Redesigning a minibinder against a Filifactor DUF503 protein

The target was a DUF503 domain-containing protein from Filifactor.

Target sequence: MKIGILEITLLLYEVNSLKEKRIILKSLIQKLKNRYNISISEISYNDVWKNAKIGIAAVSNSKSHLDSTLDHILDFIDTDGRMEMIDVKREVIL

Starting binder sequence: DREREEREALREILRVVAKLYRLFKRLESRGEEPSPEEAEEARRAAEELYRRHKNSPFGRYVEALMRAVDDKGGFDPEALARIIEEVAAFI

Predicted starting complex, target first:
Amino acid sequence: MKIGILEITLLLYEVNSLKEKRIILKSLIQKLKNRYNISISEISYNDVWKNAKIGIAAVSNSKSHLDSTLDHILDFIDTDGRMEMIDVKREVIL
Amino acid sequence: DREREEREALREILRVVAKLYRLFKRLESRGEEPSPEEAEEARRAAEELYRRHKNSPFGRYVEALMRAVDDKGGFDPEALARIIEEVAAFI
Repeated sequence: MKIGILEITLLLYEVNSLKEKRIILKSLIQKLKNRYNISISEISYNDVWKNAKIGIAAVSNSKSHLDSTLDHILDFIDTDGRMEMIDVKREVIL
Repeated sequence: DREREEREALREILRVVAKLYRLFKRLESRGEEPSPEEAEEARRAAEELYRRHKNSPFGRYVEALMRAVDDKGGFDPEALARIIEEVAAFI
């Protein structure tokens, strides 16, 4: 069993309220859950509403499939015009 | 108008700096140096941003970026993190 982990710190553009932050994050999380077989949630609350941290976990018996899934997730987030990935921590546990 | 142009410039600066920051942090975590191609691409991106914004209110950020990537001794991810923090305060 192989486990893929992503820890992603996001900066959200043009967010002026906690409500706007929550809407954007829920939208992103739902899109990712619909496209990929993963566990995902916001894993850090901080006082700056423009920042968010998302944790992602995936399992597979194929390392190449796992790496591909993580790559596609990062590409999906990178093409979203509402946010910027400012830090990405990636780990694959074999 | 002018405010919109300034926000667009800051987003452009942030996007370039954040991409370079992620690259430098990945290389640092692996104990690697950037390839000649990666180093040239980083310097070219920094130079283009510097040329476009050096005479703007954001000149200090693009000047700091040039210093962080224009070095025979390597790239400085800590300097990039500082730029990100300061630019993000305006967005």

All structures and binding changes described here were computed predictions, not measurements.

Round 1 changed the binder's leucine 14 to glutamate and isoleucine 91 to leucine. Leu14, in the first helix, rested against the target's Leu11 and Tyr13, while Ile91 touched Tyr13 and hydrogen-bonded through its backbone to target Lys50. The variant was expected to be a weaker binder than the starting design, which remained the incumbent. No reliable pose emerged, perhaps because a charge now faced a hydrophobic patch.

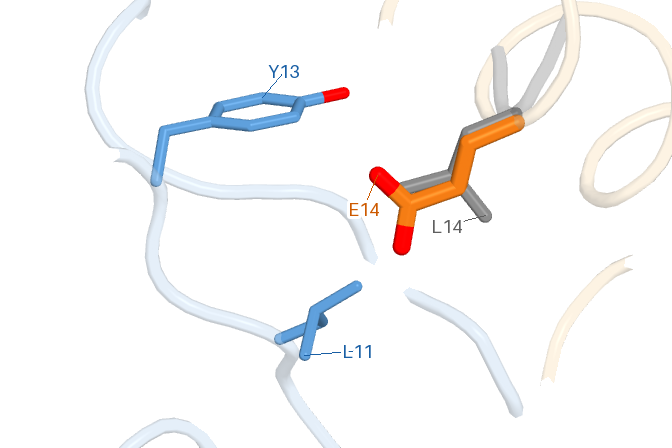
Leucine 14 to glutamate on the earlier pose, with the old side chain gray, the new one orange, and target Leu11 and Tyr13 blue. Here and below, any dashes link polar atoms that lie close in one sampled model; only those that persist from model to model count as bonds in the text.

Round 2 changed arginine 11 to lysine and isoleucine 91 to glutamate. Both old residues touched target Tyr13, and Arg11 formed a salt bridge with target Glu14. A weaker binder was expected, and its placement was uncertain. Lysine keeps the charge, so the cost may have come from losing arginine's flat guanidinium group or isoleucine's hydrophobic surface.

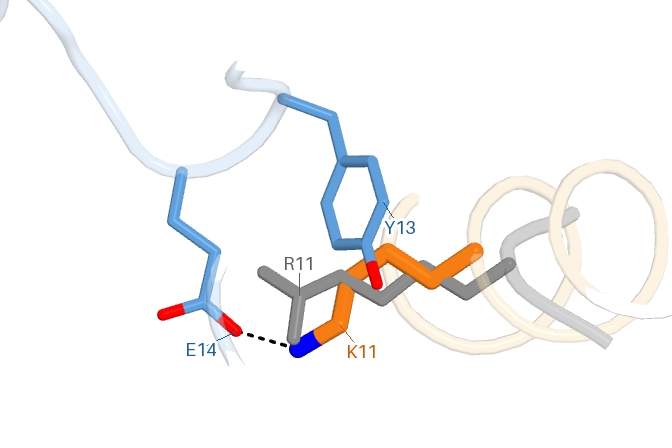
Arginine 11 to lysine, with target Tyr13 and Glu14.

Round 3 changed leucine 14 to lysine, at the hydrophobic patch, and tyrosine 21 to leucine, where the ring grazed target Ile86 and Asp87. This pair was expected to make a weaker binder. It had no dependable pose, hinting that position 14 suited neither sign of charge.

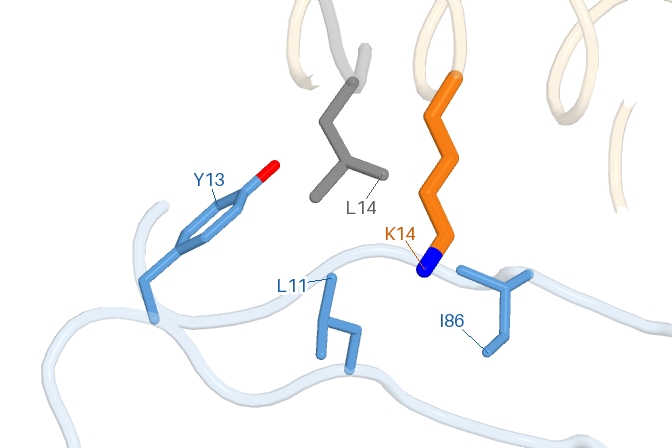
Leucine 14 to lysine, with target Leu11, Tyr13 and Ile86.

Round 4 changed arginine 11 to valine and leucine 14 to tryptophan, replacing two neighbors of target Tyr13. The prediction was a weaker binder, with no settled position. Valine cannot form the salt bridge, and tryptophan may have been too bulky.

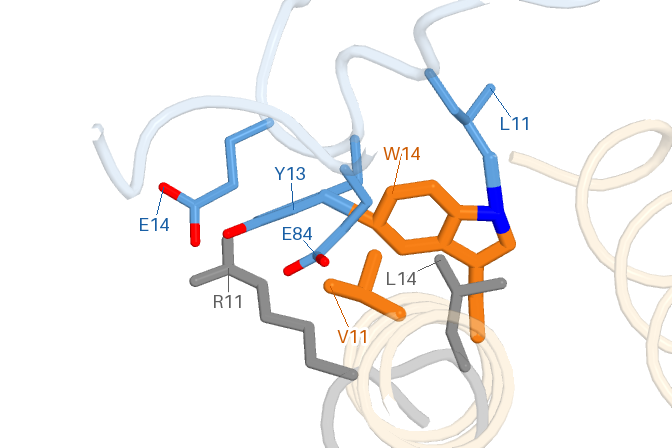
Leucine 14 to tryptophan and arginine 11 to valine, with target Leu11, Tyr13, Glu14 and Glu84.

Round 5 changed aspartate 70 to alanine in a loop and glutamate 85 to arginine in the fourth helix. Neither had a steady target contact. The result was expected to be a stronger binder and became the incumbent. The new residues made no steady contacts either, but the pose shifted. Binder Leu14, Arg22 and Ser29 reached target Ile86, Val88 and Arg90, respectively, while binder Leu14 and Ala88 drew back from target Leu11, and Arg22 lost a hydrogen bond to the backbone of target Met85. Reduced negative charge may have suited this acidic site.

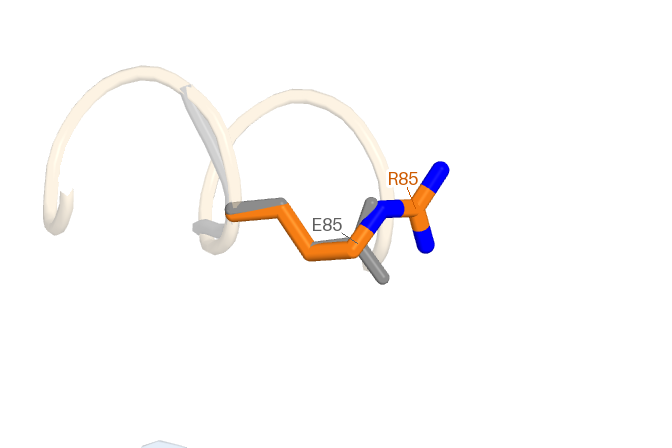
Glutamate 85 to arginine, with the old binder laid onto the new pose.

Round 6 changed lysine 19 to leucine and isoleucine 84 to methionine. Lys19 brushed target Asp78, and Ile84, in the fourth helix, leaned on target Ile86. A far weaker binder was expected, and no convincing complex formed. Losing a positive charge near Asp78 or altering the fit against Ile86 could have been responsible.

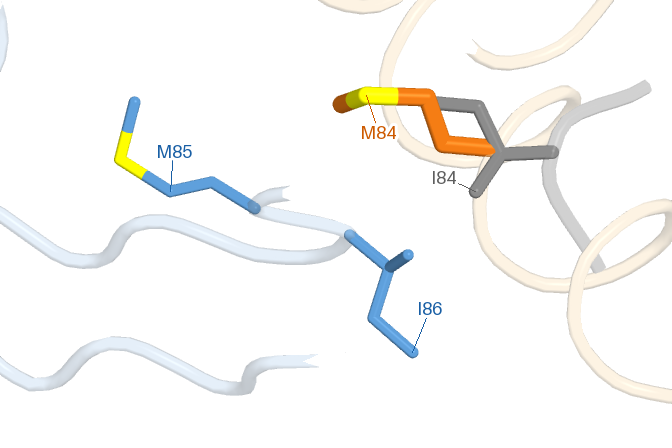
Isoleucine 84 to methionine, with target Met85 and Ile86.

Round 7 changed glutamate 8 to leucine, leucine 23 to lysine, asparagine 55 to aspartate and isoleucine 84 to valine. Only Ile84 had a steady target partner, Ile86. Expected to be a stronger binder, this variant became the incumbent. Val84 kept that contact, while binder Arg15 gained a salt bridge to target Glu84, and binder Tyr21 and Lys25 gained a hydrogen bond and a salt bridge to target Asp87. The smaller valine may have let the first helix settle closer, though no substitution was tested alone.

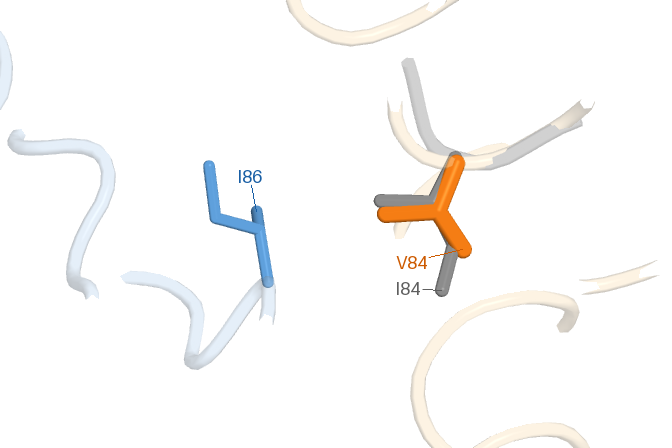
Isoleucine 84 to valine, with target Ile86.

Round 8 changed arginine 7 to alanine and leucine 14 to methionine. Arg7 skimmed target Glu14, and Leu14 sat among target Tyr13, Glu84 and Ile86. The variant was expected to be a weaker binder. Ala7 had no steady contact, and Met14 traded Tyr13 for target Leu11. Poorer packing or the lost charge might explain the result.

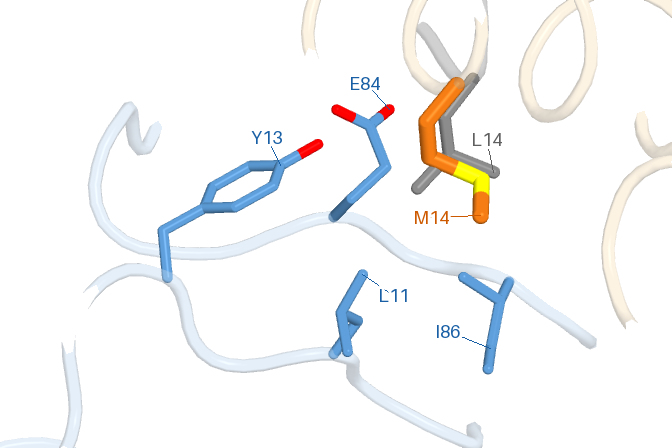
Leucine 14 to methionine, with target Leu11, Tyr13, Glu84 and Ile86.

Round 9 changed lysine 25 to serine and arginine 26 to lysine. Lys25 paired with target Asp87 and hydrogen-bonded to the backbone of target Val88, while Arg26 lay against target Arg90. A weaker binder was predicted. Ser25, probably too short, lost both links, and Lys26 stayed near the like charge of Arg90 without packing against it.

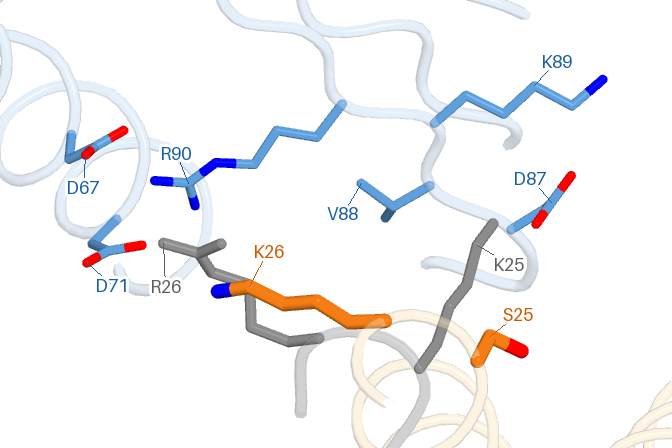
Lysine 25 to serine and arginine 26 to lysine, with target Asp87, Val88 and Arg90.

Round 10 changed leucine 14 to valine and alanine 18 to glycine. Leu14 contacted target Tyr13, Glu84 and Ile86, and Ala18 lightly touched target Glu84 and Met85. The design was expected to be a far weaker binder and could not be placed reliably. Both substitutions remove packing surface and are less favorable in helices, so either may have undermined the first helix.

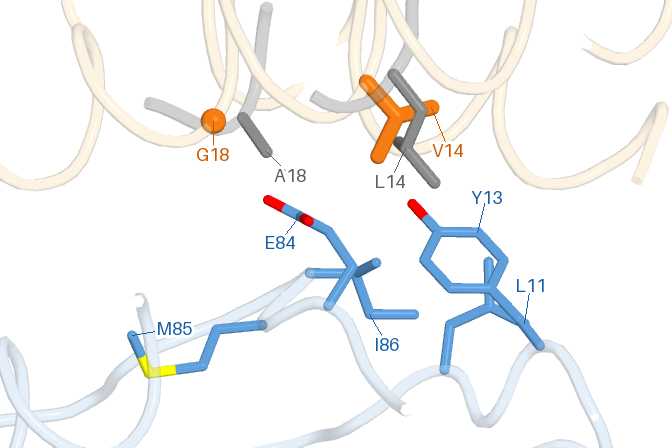
Leucine 14 to valine and alanine 18 to glycine, with target Tyr13, Glu84, Met85 and Ile86.

Round 11 changed arginine 26 to leucine, beside target Arg90, and valine 84 back to isoleucine, against target Ile86. The expectation was a weaker binder. Leu26 had no steady partner, and although Ile84 still met Ile86, binder Tyr21 and Lys25 lost their polar links to the target. This reversed part of round 7's gains, supporting valine at 84 without isolating its effect.

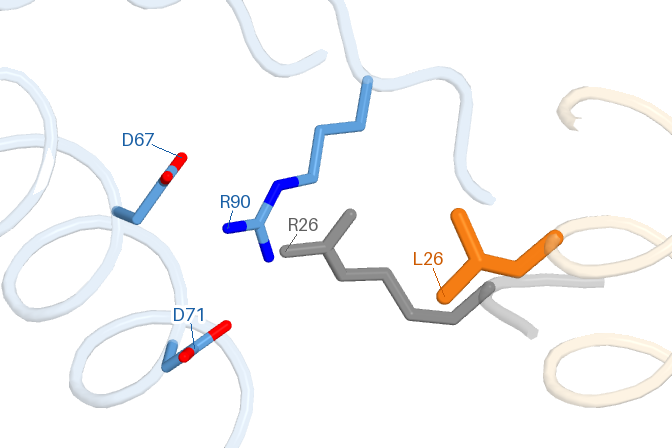
Arginine 26 to leucine, with target Asp67, Asp71 and Arg90.

Round 12 changed glutamate 6 to arginine in the first helix and proline 77 to leucine in the fourth. Neither consistently touched the target. A stronger binder was expected, and both substitutions were carried forward. The new residues had no steady partners, so contacts did not explain the gain.

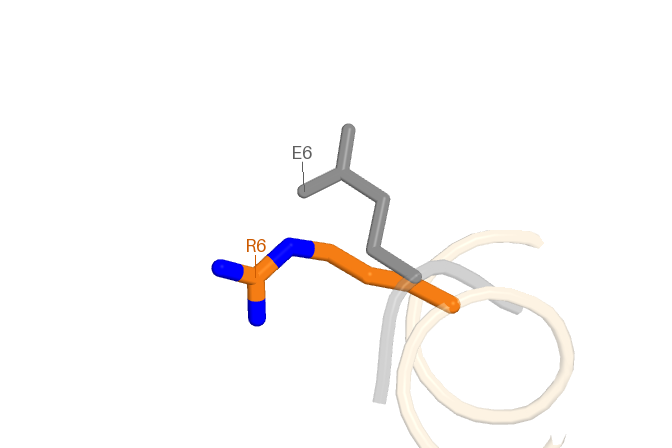
Glutamate 6 to arginine, with no target residue close enough to draw.

Round 13 changed methionine 66 to lysine in the third helix and lysine 72 to proline in a loop, both without steady target contacts. The variant was expected to bind about as well as the incumbent, which was kept. Neither new residue engaged the target.

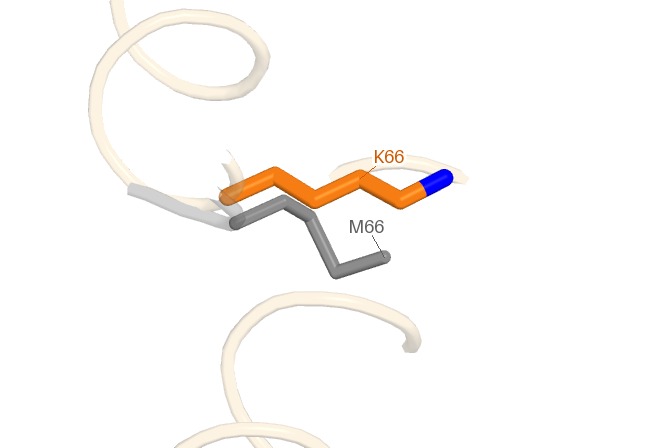
Methionine 66 to lysine, with no target residue nearby.

Round 14 changed glutamate 12 to aspartate and glutamate 28 to alanine, at first-helix positions lacking steady target contacts. This design was expected to be a stronger binder and became the incumbent. Neither replacement gained a partner, but binder Arg11 added a hydrogen bond to the backbone of target Gly81, suggesting an indirect effect.

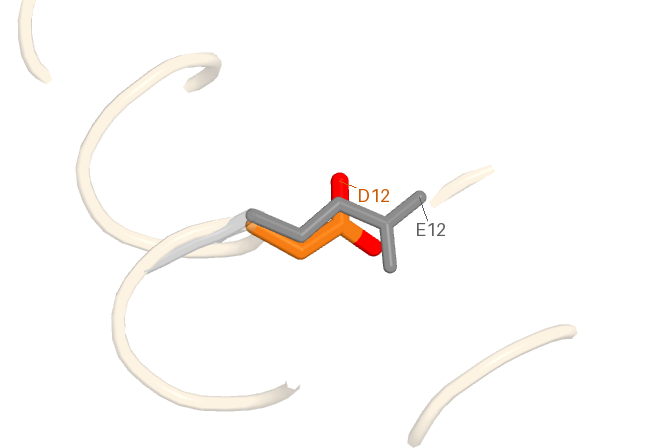
Glutamate 12 to aspartate, with no target residue nearby.

Round 15 changed arginine 15 to glutamine and arginine 22 to lysine. Both arginines formed salt bridges with target Asp78 and Glu84, and they hydrogen-bonded to the target backbone at Asp78 and Met85, respectively. A far weaker binder was expected, with no trustworthy pose. Glutamine lacks the charge and lysine offers fewer hydrogen bonds, so this network probably gave way.

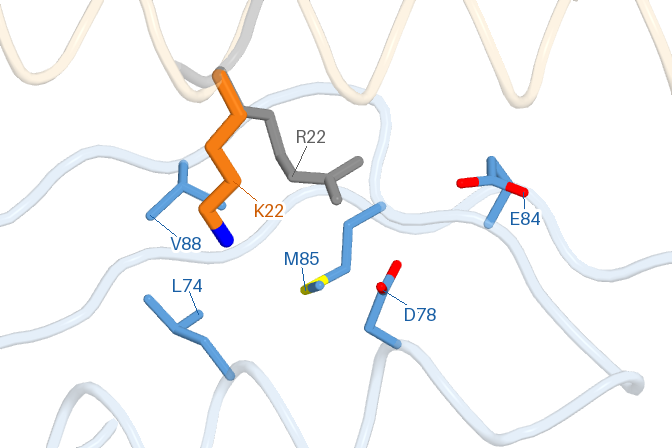
Arginine 22 to lysine on the earlier pose, with target Asp78, Glu84, Met85 and Val88.

Round 16 changed arginine 7 to lysine, tyrosine 21 to histidine, arginine 26 to lysine and alanine 88 to glycine. In that order, the old residues paired with target Glu14, touched Asp87, lay against Arg90 and grazed Leu11. The combination was expected to be a weaker binder. Lys7 lost the salt bridge, His21 and Gly88 made only light contact, and Lys26 gained a bridge to target Asp71. Binder Arg11 and Arg22 lost their bonds to the target backbone, Arg22 lost its bridge to Glu84, and binder Arg30 joined Lys26 near the positive Arg90. These costs apparently outweighed the new bridge.

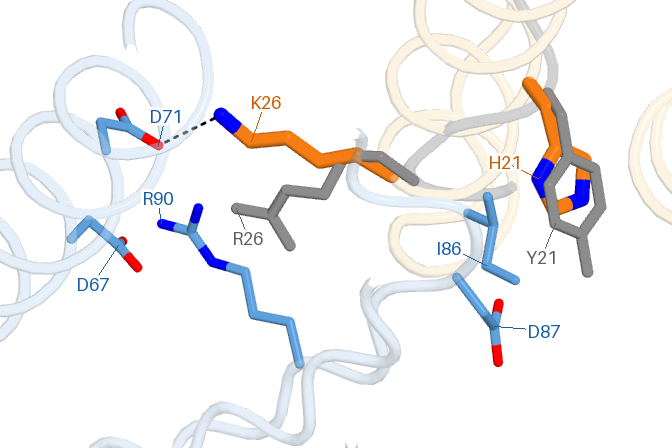
Arginine 26 to lysine and tyrosine 21 to histidine, with target Asp71, Asp87 and Arg90.

Round 17 changed tyrosine 21 to phenylalanine and arginine 22 to alanine. Tyr21 rested on target Asp87, while Arg22 bridged target Asp78 and Glu84 and lay against Met85 and Val88. The variant was expected to be a far weaker binder, and its pose was unresolved. Losing Arg22's network seemed the likelier cause, though the missing tyrosine hydroxyl may have contributed.

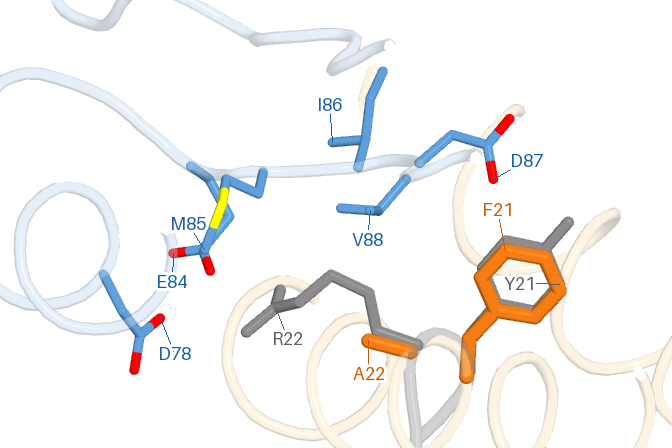
Arginine 22 to alanine and tyrosine 21 to phenylalanine on the earlier pose, with target Asp78, Glu84 and Asp87.

The best design came from round 14 and carried the substitutions of rounds 5, 7, 12 and 14. It was expected to be a far stronger binder than the start, with a confidently modelled interface.

Final binder sequence: DRERERRLALRDILRVVAKLYRKFKRLASRGEEPSPEEAEEARRAAEELYRRHKDSPFGRYVEALMRAVADKGGFDLEALARIVREVAAFI

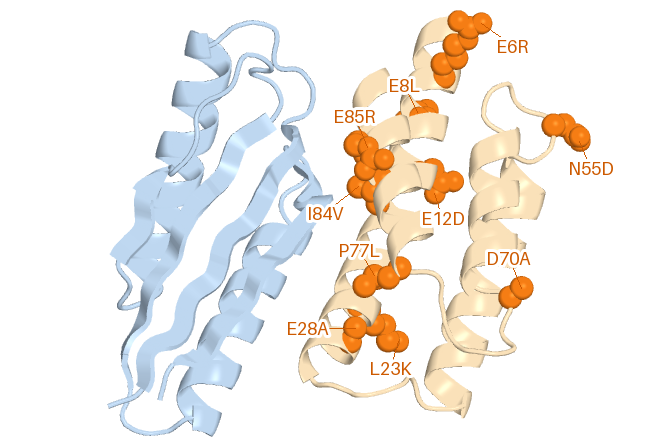
The final complex, with the target pale blue, the binder pale orange and the changed side chains as orange spheres.

For this target, the predictions favored a first helix offering long, positive side chains to acidic residues: Arg7 and Arg11 for target Glu14, Arg15 and Arg22 for Asp78 and Glu84, Lys19 for Asp78, and Lys25 for Asp87. They also favored hydrophobic packing, with binder Leu14 against target Tyr13 and Ile86, Val84 against Ile86, and Ile91 against Leu11 and Tyr13. Binder Tyr21 and Arg26 added contact with target Asp87 and Arg90. Every predicted gain included replacing a glutamate outside the interface.

Because substitutions always came in groups, the cautions remain inferences. The predictions favored avoiding charge or a different shape at binder position 14, glycine at 18, and shorter or neutral replacements for the interface's basic residues, even lysine in place of arginine.